Student: A methionine sits amid the mostly helical site on this target, bacterial small ribosomal subunit protein bS20. How does the nanobody meet it?

The target sequence is MAQHKQALKRHRQSLKRNARNQHYTSMLRTYVKRARAAIAENPATAGEVIRKATSIIDRVSAKGVIPARTASRKIGRLMKAHAKALAGS

The starting nanobody is EVQLVESGGGLVQPGGSLRLSCAASGFTVGDYLMSWVRQAPGKGLEWVSYIRSRSGLTNYADSVKGRFTISRDNSKNTLYLQMNSLRAEDTASYYCARYGISPSSGTVWGQGTLVTVSS

Structure prediction before any mutation:
Amino acid sequence: MAQHKQALKRHRQSLKRNARNQHYTSMLRTYVKRARAAIAENPATAGEVIRKATSIIDRVSAKGVIPARTASRKIGRLMKAHAKALAGS
Amino acid sequence: EVQLVESGGGLVQPGGSLRLSCAASGFTVGDYLMSWVRQAPGKGLEWVSYIRSRSGLTNYADSVKGRFTISRDNSKNTLYLQMNSLRAEDTASYYCARYGISPSSGTVWGQGTLVTVSS
């Protein structure tokens, strides 16, 4: 009985963690997509959307949902895209 | 008036070091996402590094990781870029930038400081 209750508790906690991770991963994808769209539309005014996107990536990484190296690559790509778009404007 | 003024650029040999400064006025550097961006002669803009508001978390372009360090001193309201192991490819005008915190705010840029890496 006690062993079964602990197994059920561990299962419920695992489901909570997975749902939390999916939530943050989906949010990250949404903000990165918005930032890329803003860069494409007008890079001169995209700065705030980029600030928000990089903030989300850092937060998601700090919660352990993605590795720090992955967060760094995602941020670097976004910042590189912004700088290139500014130069082309 | 919001203003950014870069300094510390100059001529340096390959393998050398420089520290760039970006003096800010009209706002507190710790409250904003601050960035260094560079432009090589005849080339486009290349993002170099940023430091986040409040937390001070940093990030770097792959081309400068391990060689450059961004920092700030809130008591002097100044952003820094320590550049070590400089290469010819680092030759550029270096700009500091403040990113906006609302949809109506634009990015604020300094006038730039020239770094030339040559023997």

Tutor: All structures and outcomes here are computed, so any verdict on binding is a prediction, not a measurement. Numbering runs sequentially along each chain, with no antibody scheme. That methionine, target M79, touches the binder's framework W47, CDR2 Y50 and CDR3 Y99. Nearby, binder R52 forms a salt bridge with target D58.

Student: What's the likely effect of Y99->T with S102->H, both in CDR3?

Tutor: Likely a large loss in binding. Y99 rests against target G47, M79 and H82, while S102 only grazes target E48. The mutant has no reliable pose. Threonine may be too short to replace the ring, though either substitution could be responsible.

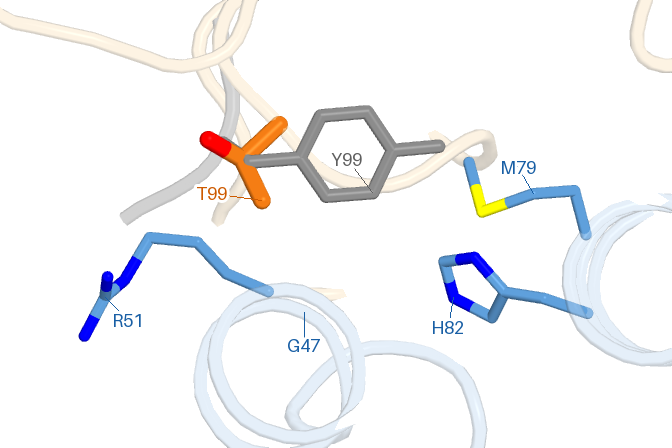
Y99->T laid onto the earlier pose near G47, R51, M79 and H82, with the old side chain gray, the new one orange and target residues blue. Only one of the repeated predictions is pictured each time, with dashes for its possible hydrogen bonds; the text goes by what most predictions agree on, which may be fewer bonds.

Student: Does L33->I in CDR1 with G100->S in CDR3 improve on the starting design?

Tutor: No, it is a large predicted regression, again without a trustworthy pose. L33 lies against target R51, and G100 brushes target E48 and R51. Isoleucine branches closer to the backbone and serine restricts a flexible position, so either might disturb the fit.

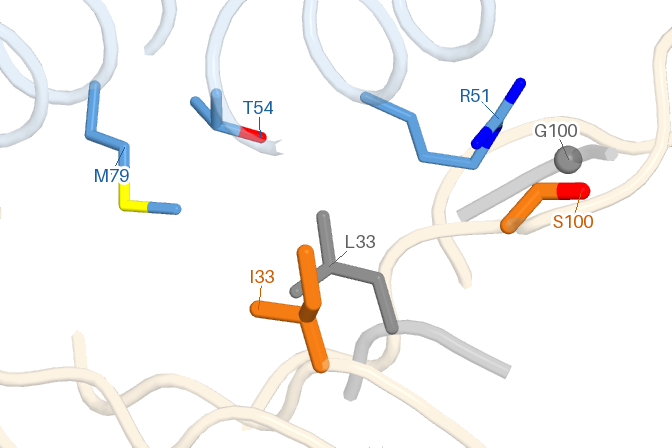
L33->I and G100->S near target R51, T54 and M79.

Student: Should I prioritize I101->Y in CDR3?

Tutor: Yes, predicted binding rises, and this becomes the current lead. I101 hardly reaches target E48 and R51, whereas Y101 hydrogen-bonds to E48 through its backbone. Binder Y50 loses contact with target T54. Since the new bond doesn't use the ring, tyrosine may help by repositioning the loop.

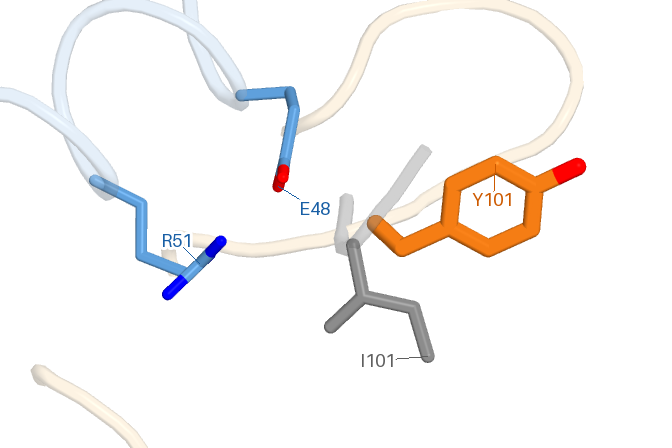
I101->Y beside target E48 and R51.

Student: True or false: with Y50->R in CDR2 and G106->A in CDR3, the binder falls behind the current lead.

Tutor: True, it is predicted to bind far less well, and no dependable pose emerges. Y50 covers target I75 and M79, while G106 skims target G47 and E48. A positive charge may suit that hydrophobic patch poorly, but alanine's part is unknown.

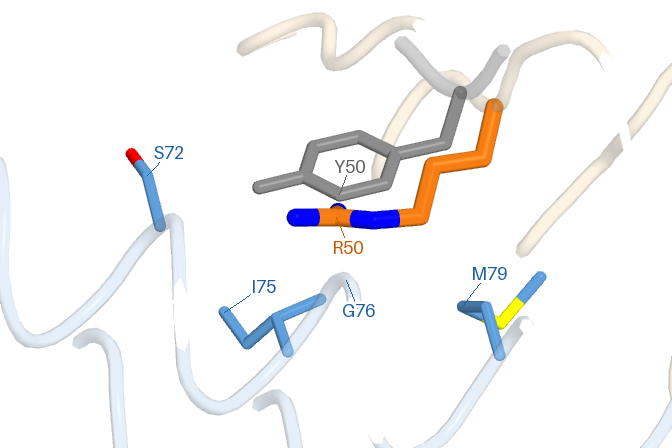
Y50->R near target S72, I75, G76 and M79.

Student: Which way does binding move with R52->N in CDR2 and Y99->I?

Tutor: Sharply downward in the prediction, with the pose uncertain. R52 has its salt bridge to target D58, touches I75 and bonds to the T54 backbone. Y99 contacts target I50, M79 and H82, hydrogen-bonding to the last. Asparagine lacks the charge and isoleucine the aromatic ring and hydroxyl, so both are suspects.

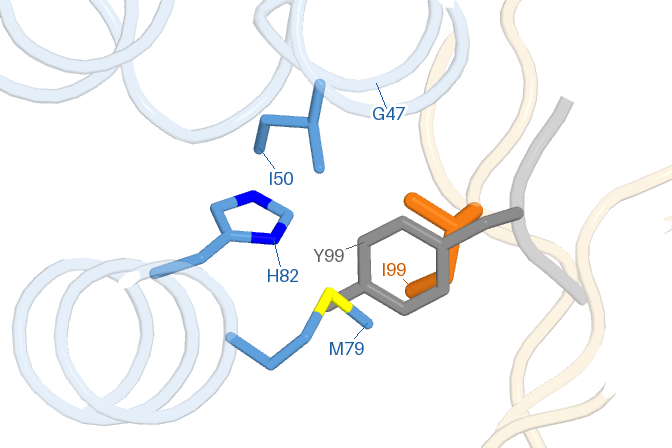
Y99->I among target G47, I50, M79 and H82.

Student: Tell me if R52->Y with G106->H compromises binding.

Tutor: Yes, predicted binding is severely compromised. Tyrosine cannot keep the salt bridge to target D58, and histidine adds bulk where glycine barely meets target G47 and E48. With no credible pose, crowding is only a guess.

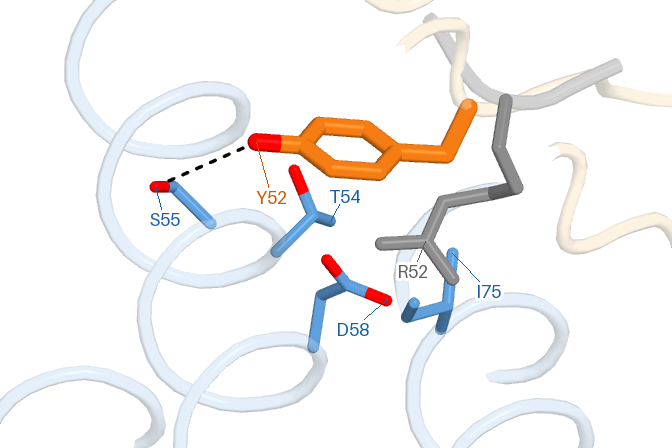
R52->Y near target T54, S55, D58 and I75.

Student: What should I expect from G106->E with T107->I in CDR3?

Tutor: Likely a gain in binding, making this the current lead. T107 scarcely touches target G47 and H82, but I107 settles against G47, where the lack of a side chain leaves room for a hydrophobic group. E106 has no steady contact. Binder Y50 regains target T54, and Y99 loses its bond to target H82. Binder R52 bonds to the backbone of target R51, bringing two positive charges close. The new packing may help, though neither substitution is isolated.

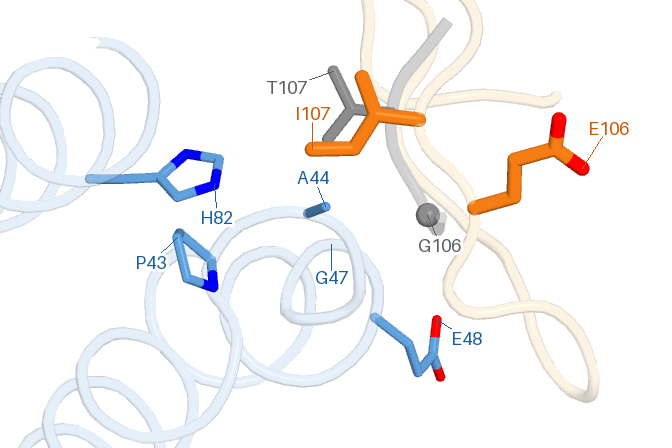
T107->I and G106->E near target P43, A44, G47, E48 and H82.

Student: Is G100->D with S104->H, both in CDR3, an improvement?

Tutor: No, the prediction is a large regression with no convincing pose. Both original residues lightly touch target E48, and G100 also skims G47 and R51. Those faint contacts don't explain the loss.

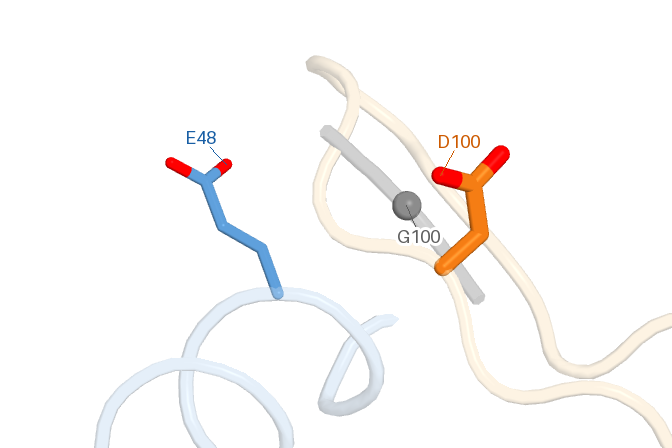
G100->D near target E48.

Student: Should I put Y101->N high on my list?

Tutor: There's no particular reason, as predicted binding is about unchanged. In the current lead Y101 leans on target R51, and asparagine hydrogen-bonds to it instead. The close approach of binder R52 to R51 also disappears. Apparently a polar contact can stand in for the ring.

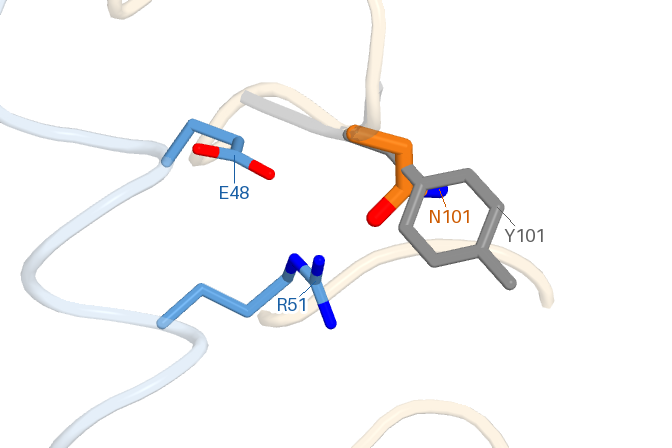
Y101->N beside target E48 and R51.

Student: True or false: S105->E with I107->V, in CDR3, weakens binding.

Tutor: True, it is predicted to bind less well. S105 touches target T45 and bonds to the backbones of T45 and G47, while glutamate barely reaches A44 and T45. Valine swaps packing on target G47 for a backbone bond to A44. Binder G100 and P103 gain contacts with target E48, and E106 with A44, but these seemingly don't make up for the lost grip around G47.

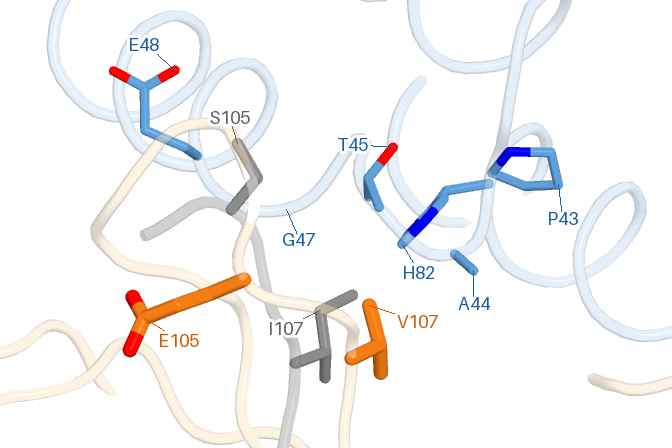
I107->V and S105->E near target P43, A44, T45, G47, E48 and H82.

Student: In which direction do R52->Q and L57->T, in CDR2, take binding?

Tutor: Upward: predicted binding improves, and this is now the current lead. R52 contacts target T54 and S55 and pairs with D58, but sits near the positive R51. Neutral glutamine hydrogen-bonds to T54 and D58 and still touches S55, plausibly keeping polar contacts without the repulsion. T57 rests on target D58 as leucine does, and may share the credit.

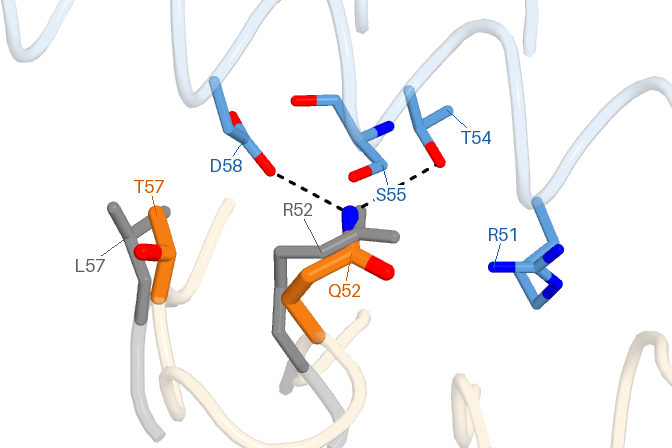
R52->Q and L57->T near target R51, T54, S55 and D58.

Student: Does Y50->V with G100->E compromise binding?

Tutor: No, predicted binding is essentially intact. Y50 touches target T54, I75 and M79 and bonds to D58, while valine keeps only M79. E100 goes beyond glycine's faint contacts with a backbone bond to target R51. Binder Q52 and N59 lose their bonds to target D58, but binder S55 gains one, so the changes may offset each other.

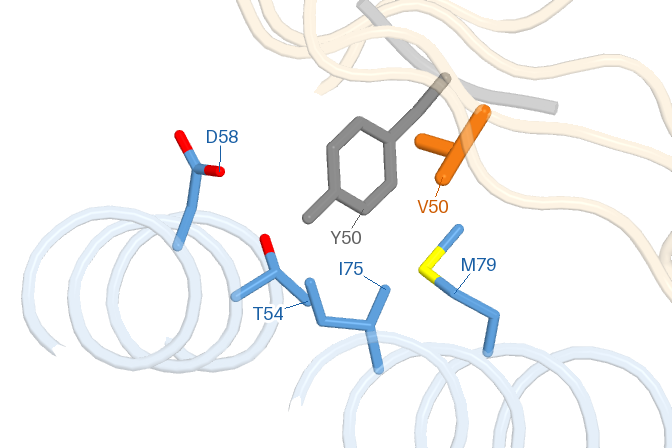
Y50->V near target T54, D58, I75 and M79.

Student: What is the likely result of reverting with Q52->R and E106->G?

Tutor: Likely a large loss in binding. Arginine restores the salt bridge with target D58, but glutamine's hydrogen bonds to T54 and D58 go, as does binder T57's contact with D58. Position 106 barely meets target A44 and T45 either way, so any effect there is probably indirect. The salt bridge isn't enough to carry this pair.

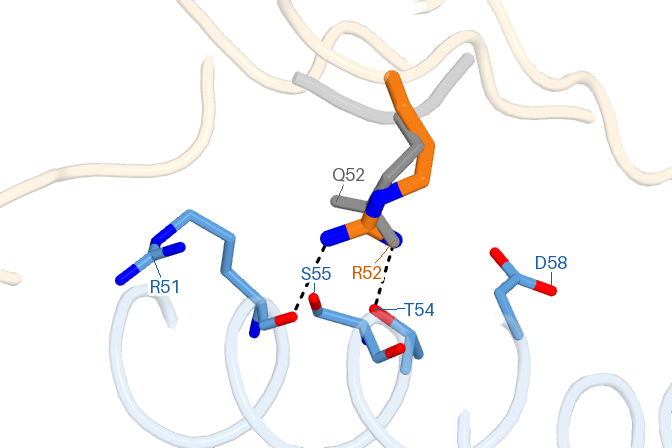
Q52->R near target R51, T54, S55 and D58.

Student: Does Y50->F with I107->Y represent an improvement?

Tutor: No, it is a large predicted regression. Phenylalanine keeps the contacts with target T54, I75 and M79 but cannot hydrogen-bond to D58. Y107 leaves target G47 for H82 and L86, and makes a backbone bond to A44. Since the valine mutant tolerates losing the D58 bond, I suspect position 107 more.

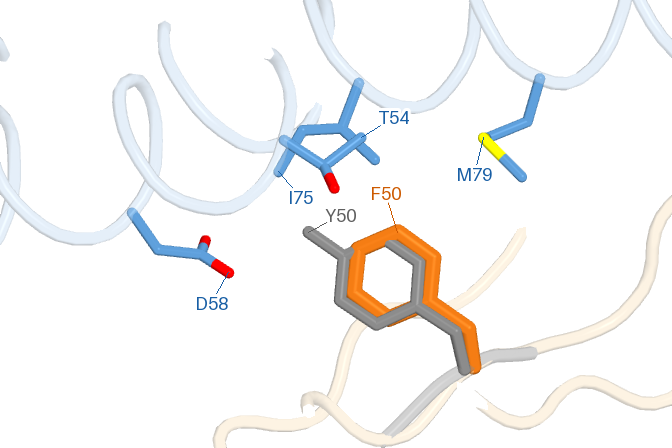
Y50->F near target T54, D58, I75 and M79.

Student: Is Y50->Q with Y101->L worth prioritizing?

Tutor: Not particularly, since predicted binding stays about level. Q50 trades tyrosine's packing and D58 bond for a hydrogen bond to target T54. L101 lies against target R51 as tyrosine does. Binder Q52 gains a bond to the T54 backbone and P103 meets target E48, perhaps compensating.

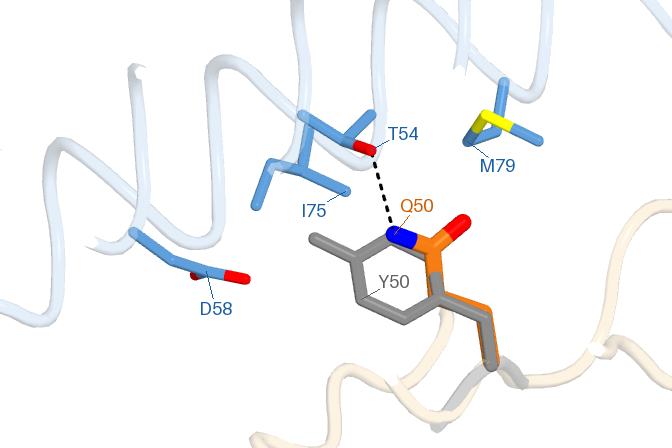
Y50->Q near target T54, D58, I75 and M79.

Student: True or false: Y50->W with S104->T binds less well than the current lead.

Tutor: True, and by a wide predicted margin, with no reliable pose. Tryptophan may be too large for tyrosine's place among target T54, I75 and M79. S104 only brushes target T45, but threonine could still alter the loop.

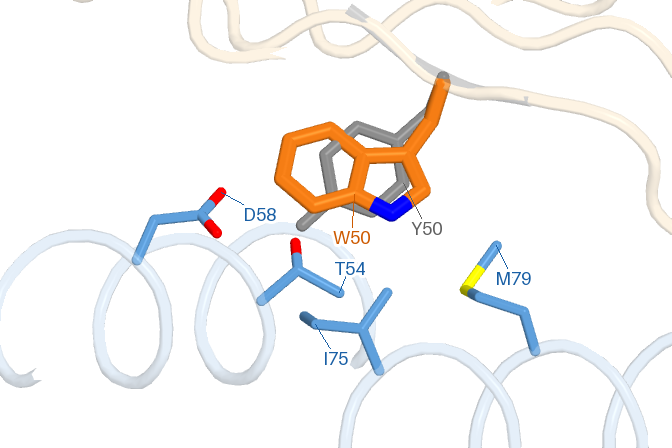
Y50->W laid onto the earlier pose near target T54, D58, I75 and M79.

Student: Where does binding go with Q52->E and S105->Y?

Tutor: Steeply downward in the prediction. E52 loses the bonds to target T54 and D58, plausibly because D58 repels it. Binder Y50 and N59 also lose their D58 bonds, with N59 gaining target S72. Y105 touches target E48 but gives up serine's backbone bond to G47. Either change could be costly.

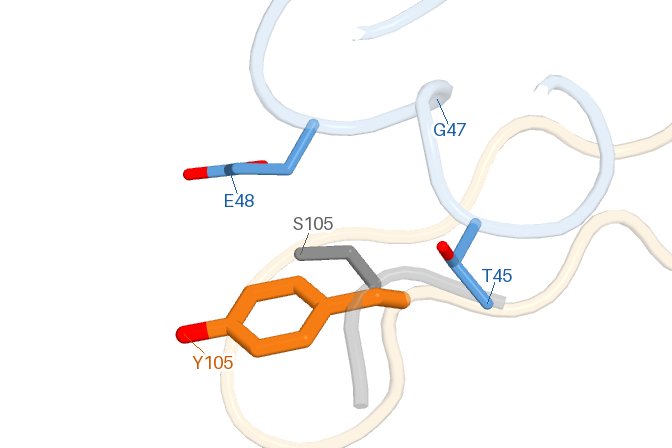
S105->Y near target T45, G47 and E48.

Student: Tell me whether Y50->L alone compromises binding.

Tutor: No, predicted binding holds about steady. Leucine keeps target I75 and M79 but not T54 or D58. Binder Q52 and N59 lose their D58 bonds, while Q52 bonds to the T54 backbone and binder W47 meets target G76. So neither the ring nor its hydroxyl appears essential.

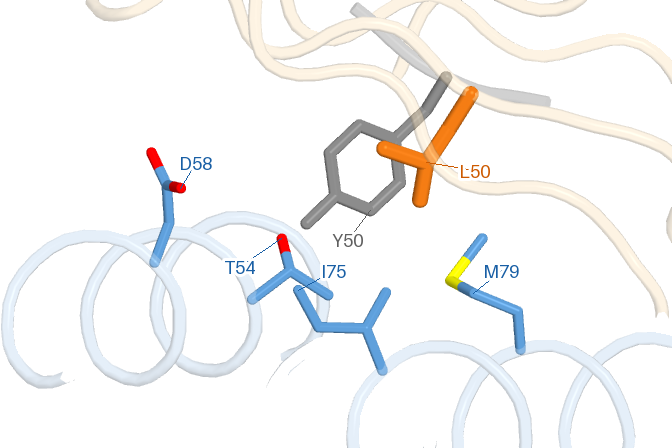
Y50->L near target T54, D58, I75 and M79.

Student: Which design is best overall?

Tutor: The one carrying R52->Q, L57->T, I101->Y, G106->E and T107->I. It has a confidently modelled interface and is predicted to bind far better than the start.

Its sequence is EVQLVESGGGLVQPGGSLRLSCAASGFTVGDYLMSWVRQAPGKGLEWVSYIQSRSGTTNYADSVKGRFTISRDNSKNTLYLQMNSLRAEDTASYYCARYGYSPSSEIVWGQGTLVTVSS

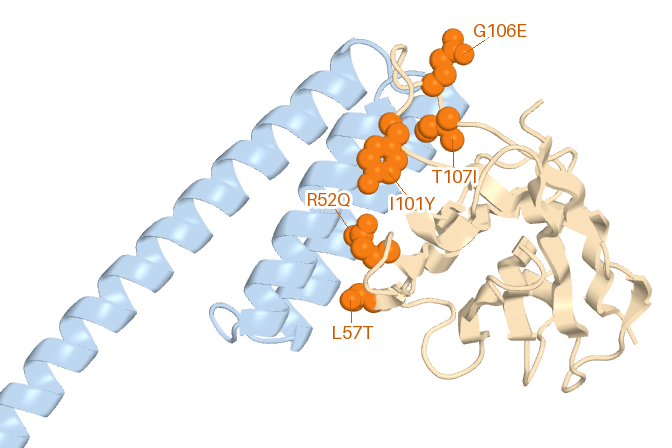
The final complex, with the target pale blue, the binder pale orange and side chains that differ from the start as orange spheres.

Student: So what does this target want from a binder?

Tutor: The predictions favor hydrophobic cover along the target helix from I75 to A87, supplied by binder L45, W47, Y50, Y99 and W109. Position 50 accepts leucine and, in pairs, valine or glutamine. Toward target T54 and D58, they favor neutral hydrogen-bonding Q52 alongside T57. Target R51 is met by binder L33 and by position 101, where tyrosine, asparagine or leucine can serve. Around target G47, they favor small S105 and aliphatic I107, with E106 retained.

They caution against replacing Y99, putting arginine or tryptophan at 50, placing a charge at 52, enlarging 105 or changing I107. Those warnings all come from paired substitutions, so the blame on any one residue is an inference.